The target is the type I restriction enzyme EcoEI specificity protein from Bacillota, possibly a single domain of it.

Target sequence: MKKVKLGEVATFINGYAFKPQDWSSEGKEIIRIQNLTKTSTEINYYSGTIDKKYIVEAGDILISWSGTLGVFQWRGRSAVLNQHIFKVVFDKIDIDKSYIYEIIQQVQQFLI

Starting antibody Fv, numbered sequentially along VH and VL: VH: QVQLVQSGAEVKKPGESVKVSCKASGYTEEYDDMHWVRQAPGQGLEWMGWISPADGKTQYNEKFKGRVTITADKSTSTAYMELSSLRSEDTAVYYCARLTTQSAYWGQGTTVTVSS VL: DIQMTQSPSSLSASVGDRVTITCKASQNIFFLVAWYQQKPGKAPKLLISSQGKLQSGVPSRFSGSGSGTDFTLTISSLQPEDFATYFCQQFLRGRFTFGQGTKVEIK

This is the structural model for those sequences.
Amino acid sequence: MKKVKLGEVATFINGYAFKPQDWSSEGKEIIRIQNLTKTSTEINYYSGTIDKKYIVEAGDILISWSGTLGVFQWRGRSAVLNQHIFKVVFDKIDIDKSYIYEIIQQVQQFLI
Amino acid sequence: QVQLVQSGAEVKKPGESVKVSCKASGYTEEYDDMHWVRQAPGQGLEWMGWISPADGKTQYNEKFKGRVTITADKSTSTAYMELSSLRSEDTAVYYCARLTTQSAYWGQGTTVTVSS
Amino acid sequence: DIQMTQSPSSLSASVGDRVTITCKASQNIFFLVAWYQQKPGKAPKLLISSQGKLQSGVPSRFSGSGSGTDFTLTISSLQPEDFATYFCQQFLRGRFTFGQGTKVEIK
């Protein structure tokens, strides 16, 4: 099995700590652990401005880190990153898509 | 702001049980786990376990498994830690805490004294 | 479970000194470390969360560094109010472990 040193290939972005006063009826979905695990169908939205680093696009790799531990690939429309979830940014080396799958497997093996 | 308020000090005898409450006020995310951490006099911090208020899932430090039960009441925003079969070495300050990778909120602590 | 070994167990230093406290994990914990300050009779206070993130209201003289197994808390210029015990803490796989603590005494 090949070992991958995640710190050498990626940066991990902690999500933003949204509060109820931030919620809106429209805008970008606030990605919450219960949405990733499908334990809730309730979706909260954010319509304000936010640092680009908190924006999640389809294909981004997300790691949940509270209660429920897991690795997910976002498949939805542009959304915003909630606290307890890390976004993995591959900004330290050029990464092929097949390599991303290997990284997901290693994260799953070592972080769960 | 999150504030955690714990129940008052307890004096117990060996073999008894103690149940400490921790009420949260202010907004907490549904998956903000509630941890219990204790500190014996002059000693370090010892993690006992956590509960997820979202689904009631728990995880315990193996040292305490079988003696500790952590529960939560979502409707009152209150978590509980019950420690049974108390021994003198269980004398400690017991803290509830919301501990994440980015933040920590601690209760004021509850002193439990176990004396024969 | 993952052990967190702090060094030193205690130290004495003068106001203005640079203080370093180290913490070694028994296995790779990536960046999943936090640092706490505790004063006598008080609950611990989070100083630095994962990836060296300084908490609100914590003076910039505190910093955290390291990844993998070796982590360092640095106080660049020790102040009288920094007399306290410091703990590292890991959170890999939802199981938490604290280091045994480092007591910092001001001369």

All structures are computed, and every gain, loss or retention of binding is a prediction, not a measurement.

## Variant 1

VH Glu29 to Asn replaces a residue that salt-bridges target Arg32 and touches His84. VH Tyr31 to Arg removes a ring packed against target Ile33 and Gln34. The modelled interface deteriorates sharply, and the starting design remains the parent. No reliable pose emerges, but losing an acid and adding a base near target Arg32 is plausibly unfavorable.

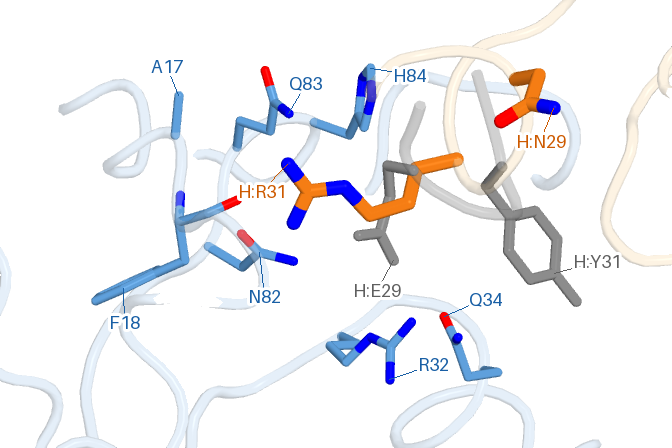
VH Glu29 to Asn and Tyr31 to Arg, overlaid on the parent pose near target Arg32, Gln34 and His84 (old side chains gray, new orange, target blue). Throughout, dashed lines are the polar contacts of just the one model drawn; only those that persist from model to model count as bonds in the text.

## Variant 2

VL Gln51, hydrogen-bonded to the target Phe12 backbone, becomes Lys, and VL Phe91, which grazes target Trp65, becomes Leu. This is a far poorer predicted binder. Its placement is uncertain, leaving the cause unresolved.

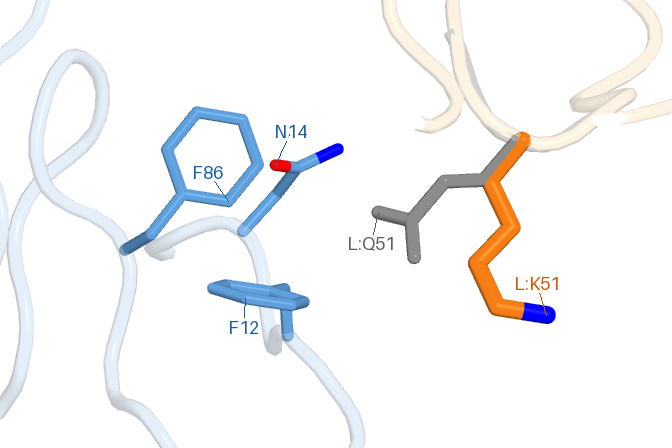
VL Gln51 to Lys, overlaid on the parent pose near target Phe12, Asn14 and Phe86.

## Variant 3

VL Phe31 to Leu shrinks a ring lying against target Phe12 and Phe86. VL Arg93 to Gln alters a residue that hydrogen-bonds to the target Phe110 backbone and packs along Phe110 to Ile112. The modelled interface deteriorates. New contacts cannot be assigned, though both shorter side chains may cover less surface.

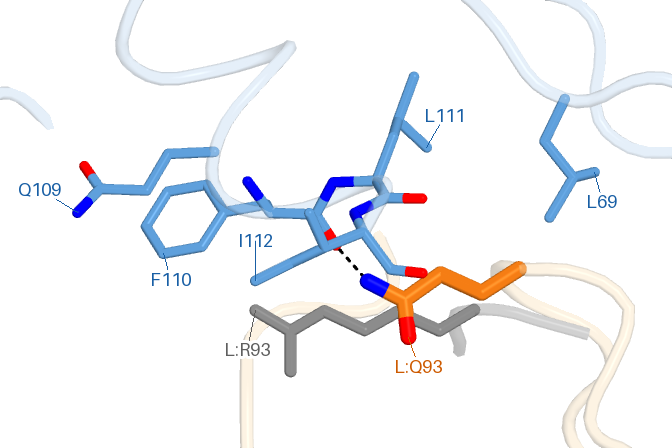
VL Arg93 to Gln, with target residues Gln109 to Ile112.

## Variant 4

VL Phe30, nestled against target Leu6, Phe110 and Leu111, becomes Tyr, while VL Phe91, at the edge of target Trp65, becomes Ile. The result is a poorer predicted binder with no dependable pose. A hydroxyl may be costly in the nonpolar patch around VL position 30.

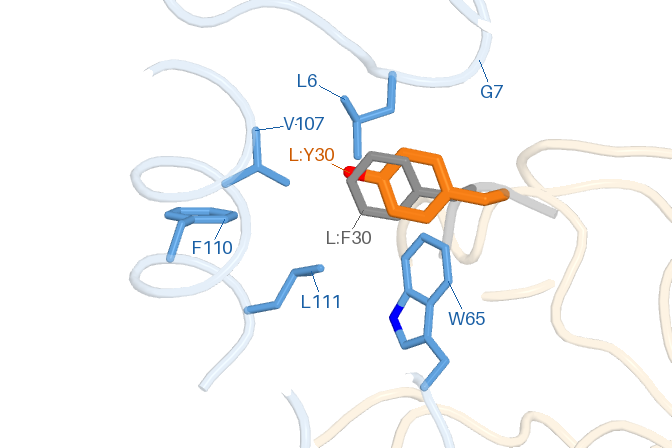
VL Phe30 to Tyr, with target Leu6, Phe110 and Leu111.

## Variant 5

VH Tyr27 to Gly deletes a ring resting on target Pro20 and Trp23, and VH Thr100 to Lys changes a contact with target His84. The modelled interface deteriorates greatly. The pose is unreliable, but lost packing and a looser CDR-H1 could contribute, as could the long, charged Lys.

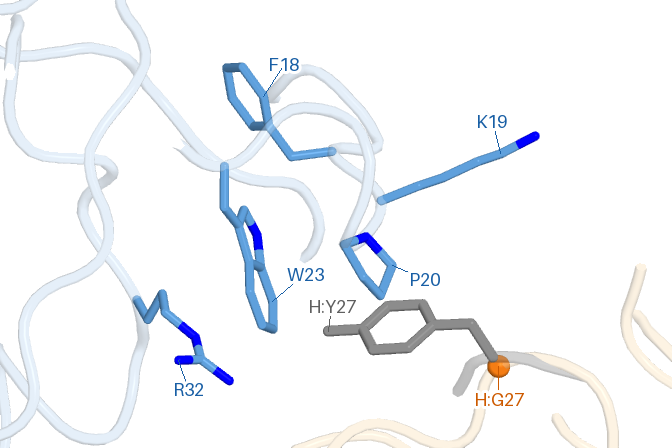
VH Tyr27 to Gly, overlaid on the parent pose near target Pro20 and Trp23.

## Variant 6

VL Phe31 to Leu, at target Phe12 and Phe86, is now paired with VL Ser50 to Thr, which lightly contacts target Asn14 and Phe86. Again the variant is a poorer predicted binder, with uncertain placement. The mutation shared with variant 3 suggests, without proving, that the ring matters.

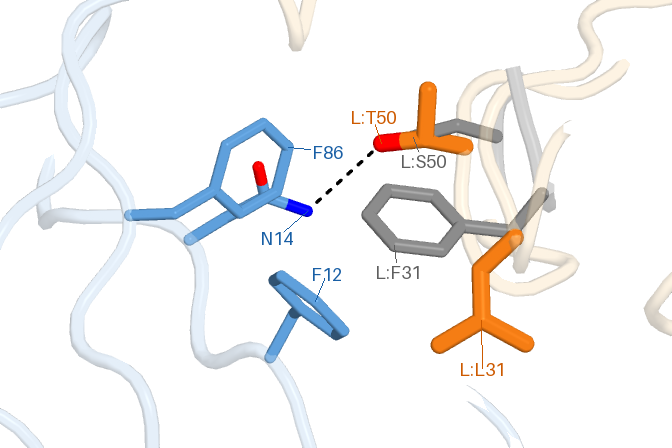
VL Phe31 to Leu and Ser50 to Thr, with target Phe12, Asn14 and Phe86.

## Variant 7

VH Asp32, hydrogen-bonded to target His84, becomes Ser, and VH Thr101, packed against target Trp65 and Phe86, becomes Gly. The modelled interface deteriorates. Although the pose is unresolved, Ser may fall short of the histidine, and Gly offers the rings no side chain.

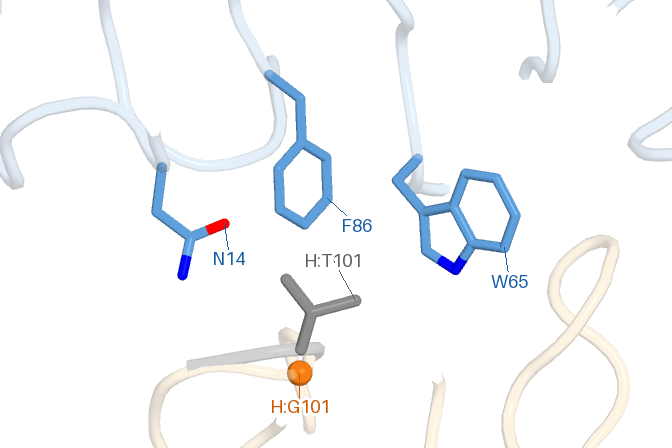
VH Thr101 to Gly, overlaid on the parent pose near target Asn14, Trp65 and Phe86.

## Variant 8

VH Asp32 to Asn neutralizes the partner of target His84, while VL Phe31 to Trp enlarges the ring against target Phe12 and Phe86. A poorer predicted binder results, without a trustworthy pose. Either lost charge or added bulk could be responsible.

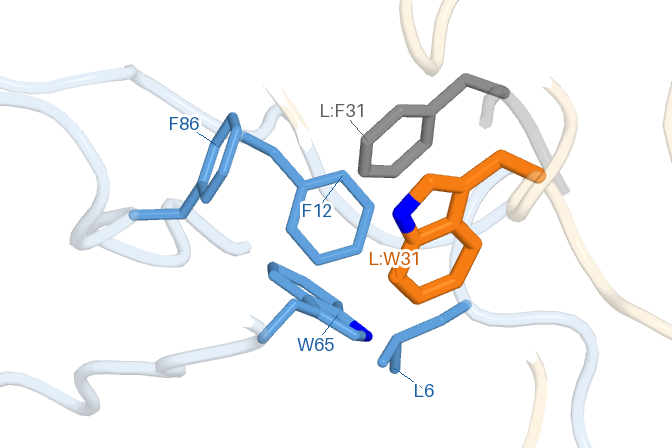
VL Phe31 to Trp, with target Phe12, Trp65 and Phe86.

## Variant 9

VH Asp32 to Glu lengthens the acid at target His84, and VL Phe30 to Ile replaces the ring on target Leu6, Phe110 and Leu111. The modelled interface deteriorates, and its contacts are unclear. Charge and hydrophobicity are conserved, so shape probably matters at one or both sites.

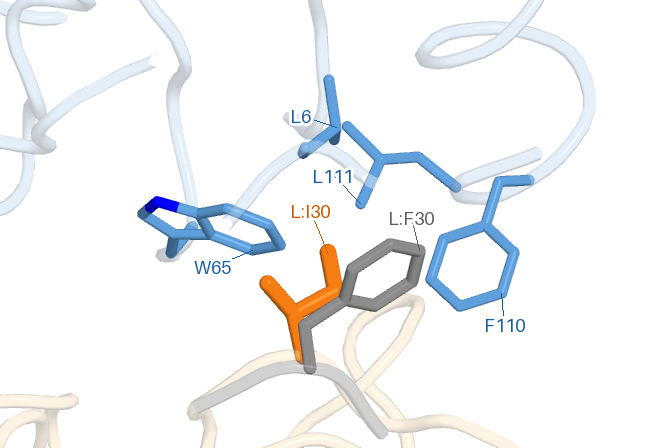
VL Phe30 to Ile, with target Leu6, Phe110 and Leu111.

## Variant 10

VH Tyr31 to Asp replaces the ring that packs on target Ile33 and Gln34 and hydrogen-bonds to Thr39. VL Gly94 to Asn adds a side chain where CDR-L3 only brushes target Leu69. This variant is a much better predicted binder and becomes the parent.

VH Asp31 hydrogen-bonds to the target Ile33 backbone, touches Ile33 and His84, and keeps its own backbone bond to Ser66. VL Asn94 bonds to the target Gly67 backbone and packs against Leu69. Short polar groups appear to suit these exposed backbone sites, and nearby target Arg32 may favor the acid, though neither mutation is tested alone.

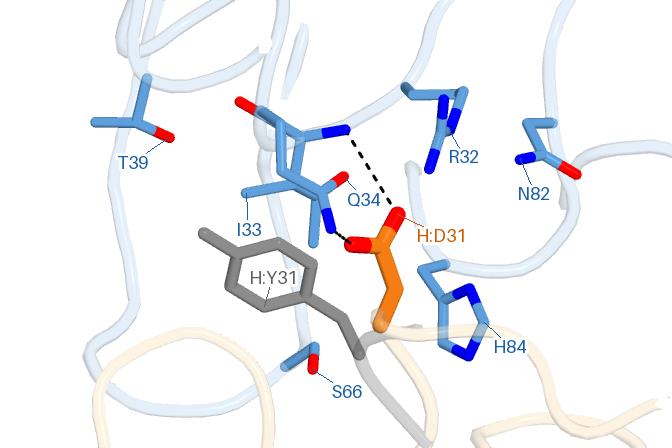
VH Tyr31 to Asp, with target Arg32, Ile33, Ser66 and His84.

## Variant 11

VH Asp31 to Tyr restores the original ring at target Ile33 and His84, and VH Ser52, which skims target Gly67, becomes Asn. Relative to the new parent, the modelled interface deteriorates sharply and has no reliable pose. This fits a preference for Asp31, but VH Asn52 could also crowd the target loop.

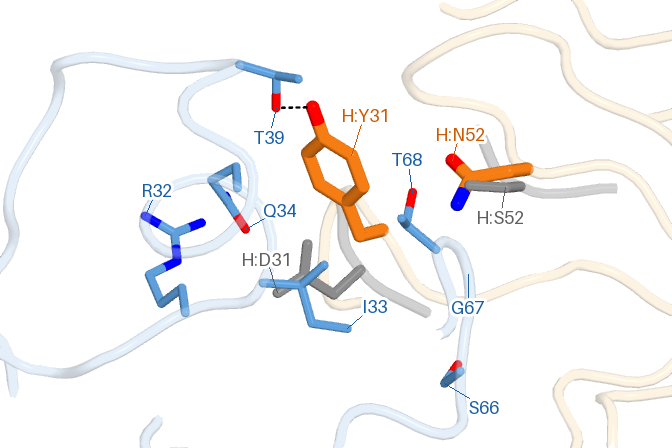
VH Asp31 to Tyr and Ser52 to Asn, with target Ile33, Gln34, Ser66 and Gly67.

## Variant 12

VH Glu30, hydrogen-bonded to target Gln34, becomes Asp, and VL Phe30, on target Phe110 and Leu111, becomes Leu. The variant is a poorer predicted binder.

VH Asp30 seems too short to keep the bond, and VL Leu30 trades target Leu111 for Leu6. VL Leu92 also loses target Leu111, and VL Asn94 its bond to Gly67. Gains elsewhere, including a hydrogen bond from VH Glu29 to target His84, apparently do not compensate.

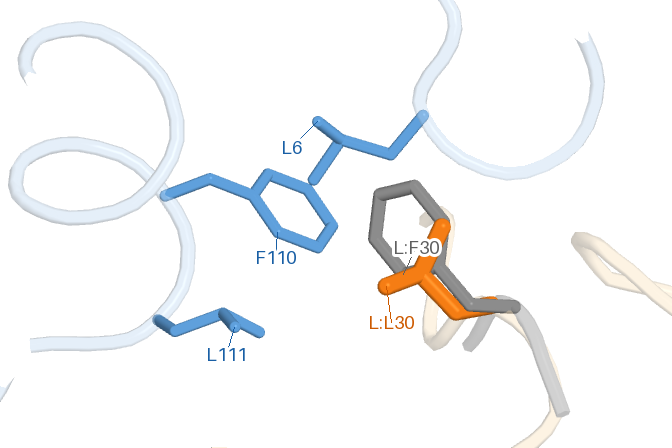
VL Phe30 to Leu, with target Leu6, Phe110 and Leu111.

## Variant 13

VL Phe30 and Phe31 both become Leu, replacing the rings on target Phe110 and Leu111 and on Phe12 and Phe86, respectively. The modelled interface deteriorates severely. No pose is well supported, but two smaller side chains probably underfill this hydrophobic surface.

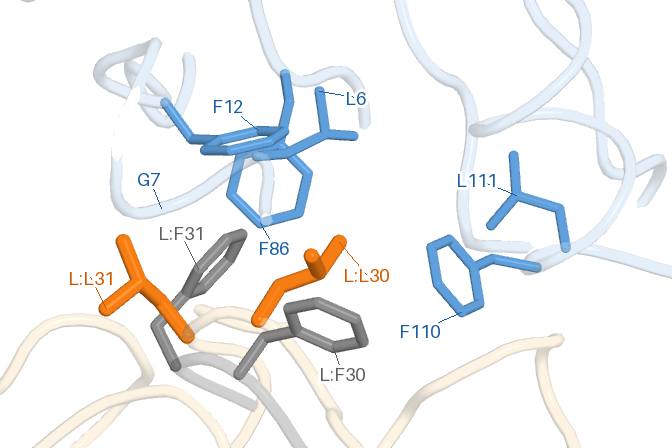
VL Phe30 to Leu and Phe31 to Leu, with target Phe12, Phe86, Phe110 and Leu111.

## Variant 14

VH Asp33, hydrogen-bonded to target Ser66 and the Gly67 backbone, becomes Glu. VL Ser50, which in this parent bonds to target Asn14, becomes Ile. The combination is a far poorer predicted binder.

VH Glu33 keeps both bonds but no longer packs against target Ser66, and VH Trp50 loses target Gly67. VL Ile50 exchanges its hydrogen bond for packing on target Phe86, while VL Arg93 shifts from target Ile112 to Leu111. The longer acid may push the target loop away, although these changes only partly explain so large a decline.

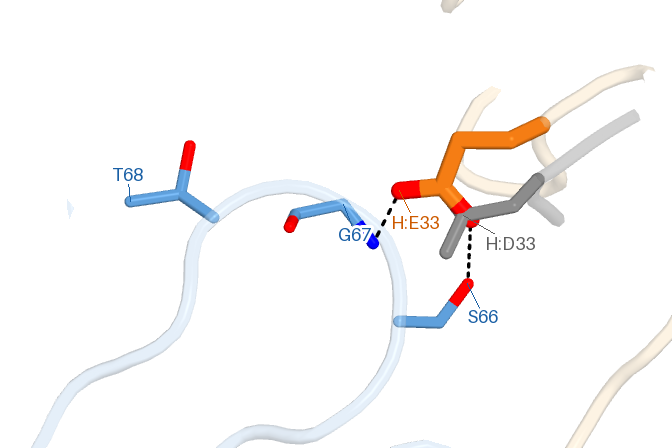
VH Asp33 to Glu, with target Ser66, Gly67 and Thr68.

## Variant 15

VH Asp33 to Lys reverses the charge facing target Ser66 and Gly67. VL Arg93 to Lys replaces a residue bonded to the backbones of target Gln109, Phe110 and Ile112. The modelled interface deteriorates greatly, leaving placement uncertain. Lys probably reproduces neither the acceptor oxygens of Asp nor the broad donor array of Arg.

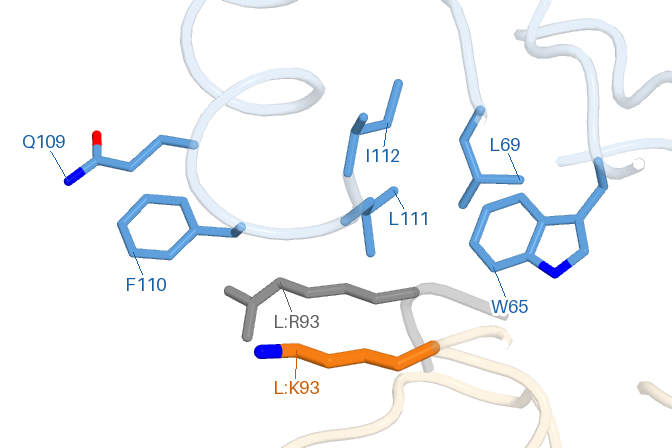
VL Arg93 to Lys, overlaid on the parent pose near target residues Gln109 to Ile112.

## Variant 16

VH Thr101, which hydrogen-bonds to target Asn14 and lies against Trp65 and Phe86, becomes Val. VH Ser103, in slight contact with target Gln83, becomes Glu. The modelled interface improves, and this variant becomes the parent.

VH Val101 gives up the hydrogen bond but packs against all three residues. VH Glu103 forms a salt bridge with target Lys19 and a hydrogen bond to Gln83, which VH Thr100 now also engages, while VH Gln102 loses packing on target Asn14. A methyl in place of a hydroxyl likely suits the aromatic rings, and the longer acid reaches a complementary charge. Their separate contributions are unknown.

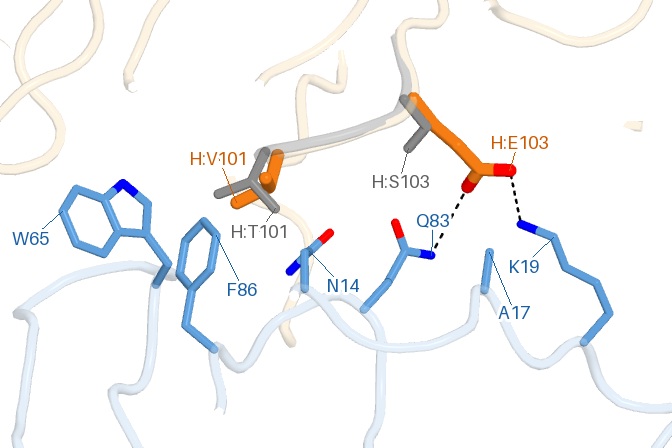
VH Thr101 to Val and Ser103 to Glu, with target Lys19, Trp65, Gln83 and Phe86.

## Variant 17

VH Asp33 to Asn removes the charge at target Ser66 and Gly67. VL Arg93 to Gly deletes a side chain that bonds to the target Gln109 backbone and rests on Ile112. This is a much poorer predicted binder, with no dependable pose. Weakening two polar anchors at once is a plausible cause.

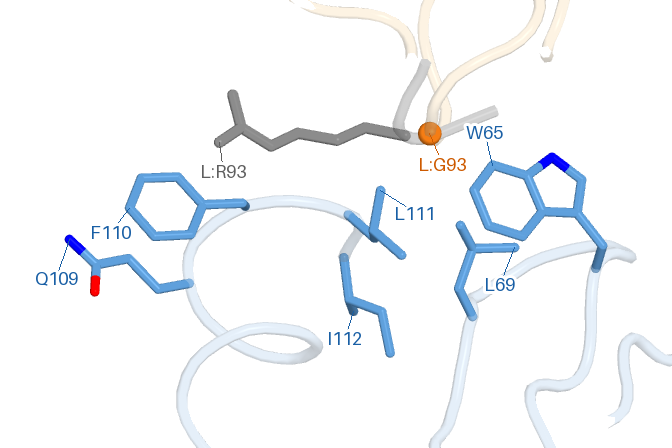
VL Arg93 to Gly, overlaid on the parent pose near target residues Gln109 to Ile112.

## Final design

Variant 16 is the best overall, carrying VH Tyr31 to Asp, Thr101 to Val and Ser103 to Glu, plus VL Gly94 to Asn. It is a far better predicted binder than the starting design, with a moderately confident interface.

Final sequence: VH: QVQLVQSGAEVKKPGESVKVSCKASGYTEEDDDMHWVRQAPGQGLEWMGWISPADGKTQYNEKFKGRVTITADKSTSTAYMELSSLRSEDTAVYYCARLTVQEAYWGQGTTVTVSS VL: DIQMTQSPSSLSASVGDRVTITCKASQNIFFLVAWYQQKPGKAPKLLISSQGKLQSGVPSRFSGSGSGTDFTLTISSLQPEDFATYFCQQFLRNRFTFGQGTKVEIK

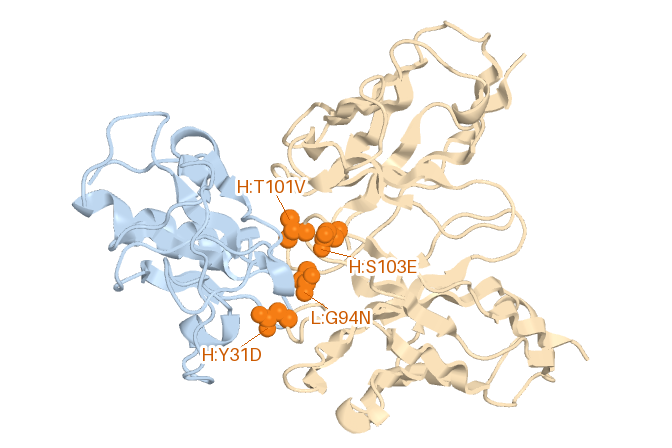
The final complex, with the target pale blue, the binder pale orange and mutated side chains as orange spheres.

Because mutations come in pairs, preferences at single positions are inferred. On the target's hydrophobic surfaces, the predictions favor Phe at VL 30 and 31 against Phe110, Leu111, Phe12 and Phe86, an aromatic VH 27 against Pro20 and Trp23, and a compact nonpolar VH 101 against Trp65 and Phe86.

At polar sites, they favor acids of matched length: Glu at VH 29, 30 and 103 for target Arg32, Gln34 and Lys19, and Asp at VH 31 to 33 for target Ile33, His84, Ser66 and Gly67. Exposed target backbone is served by VL Gln51, Arg93 and Asn94.

The predictions disfavor positive charge in the acidic stretch of CDR-H1, Gly in place of contacting side chains, and even conservative replacements of the VL Phe pair, VH Asp32, VH Asp33 or VL Arg93. Both improved variants instead give a small, barely engaged residue a polar side chain that reaches a new partner.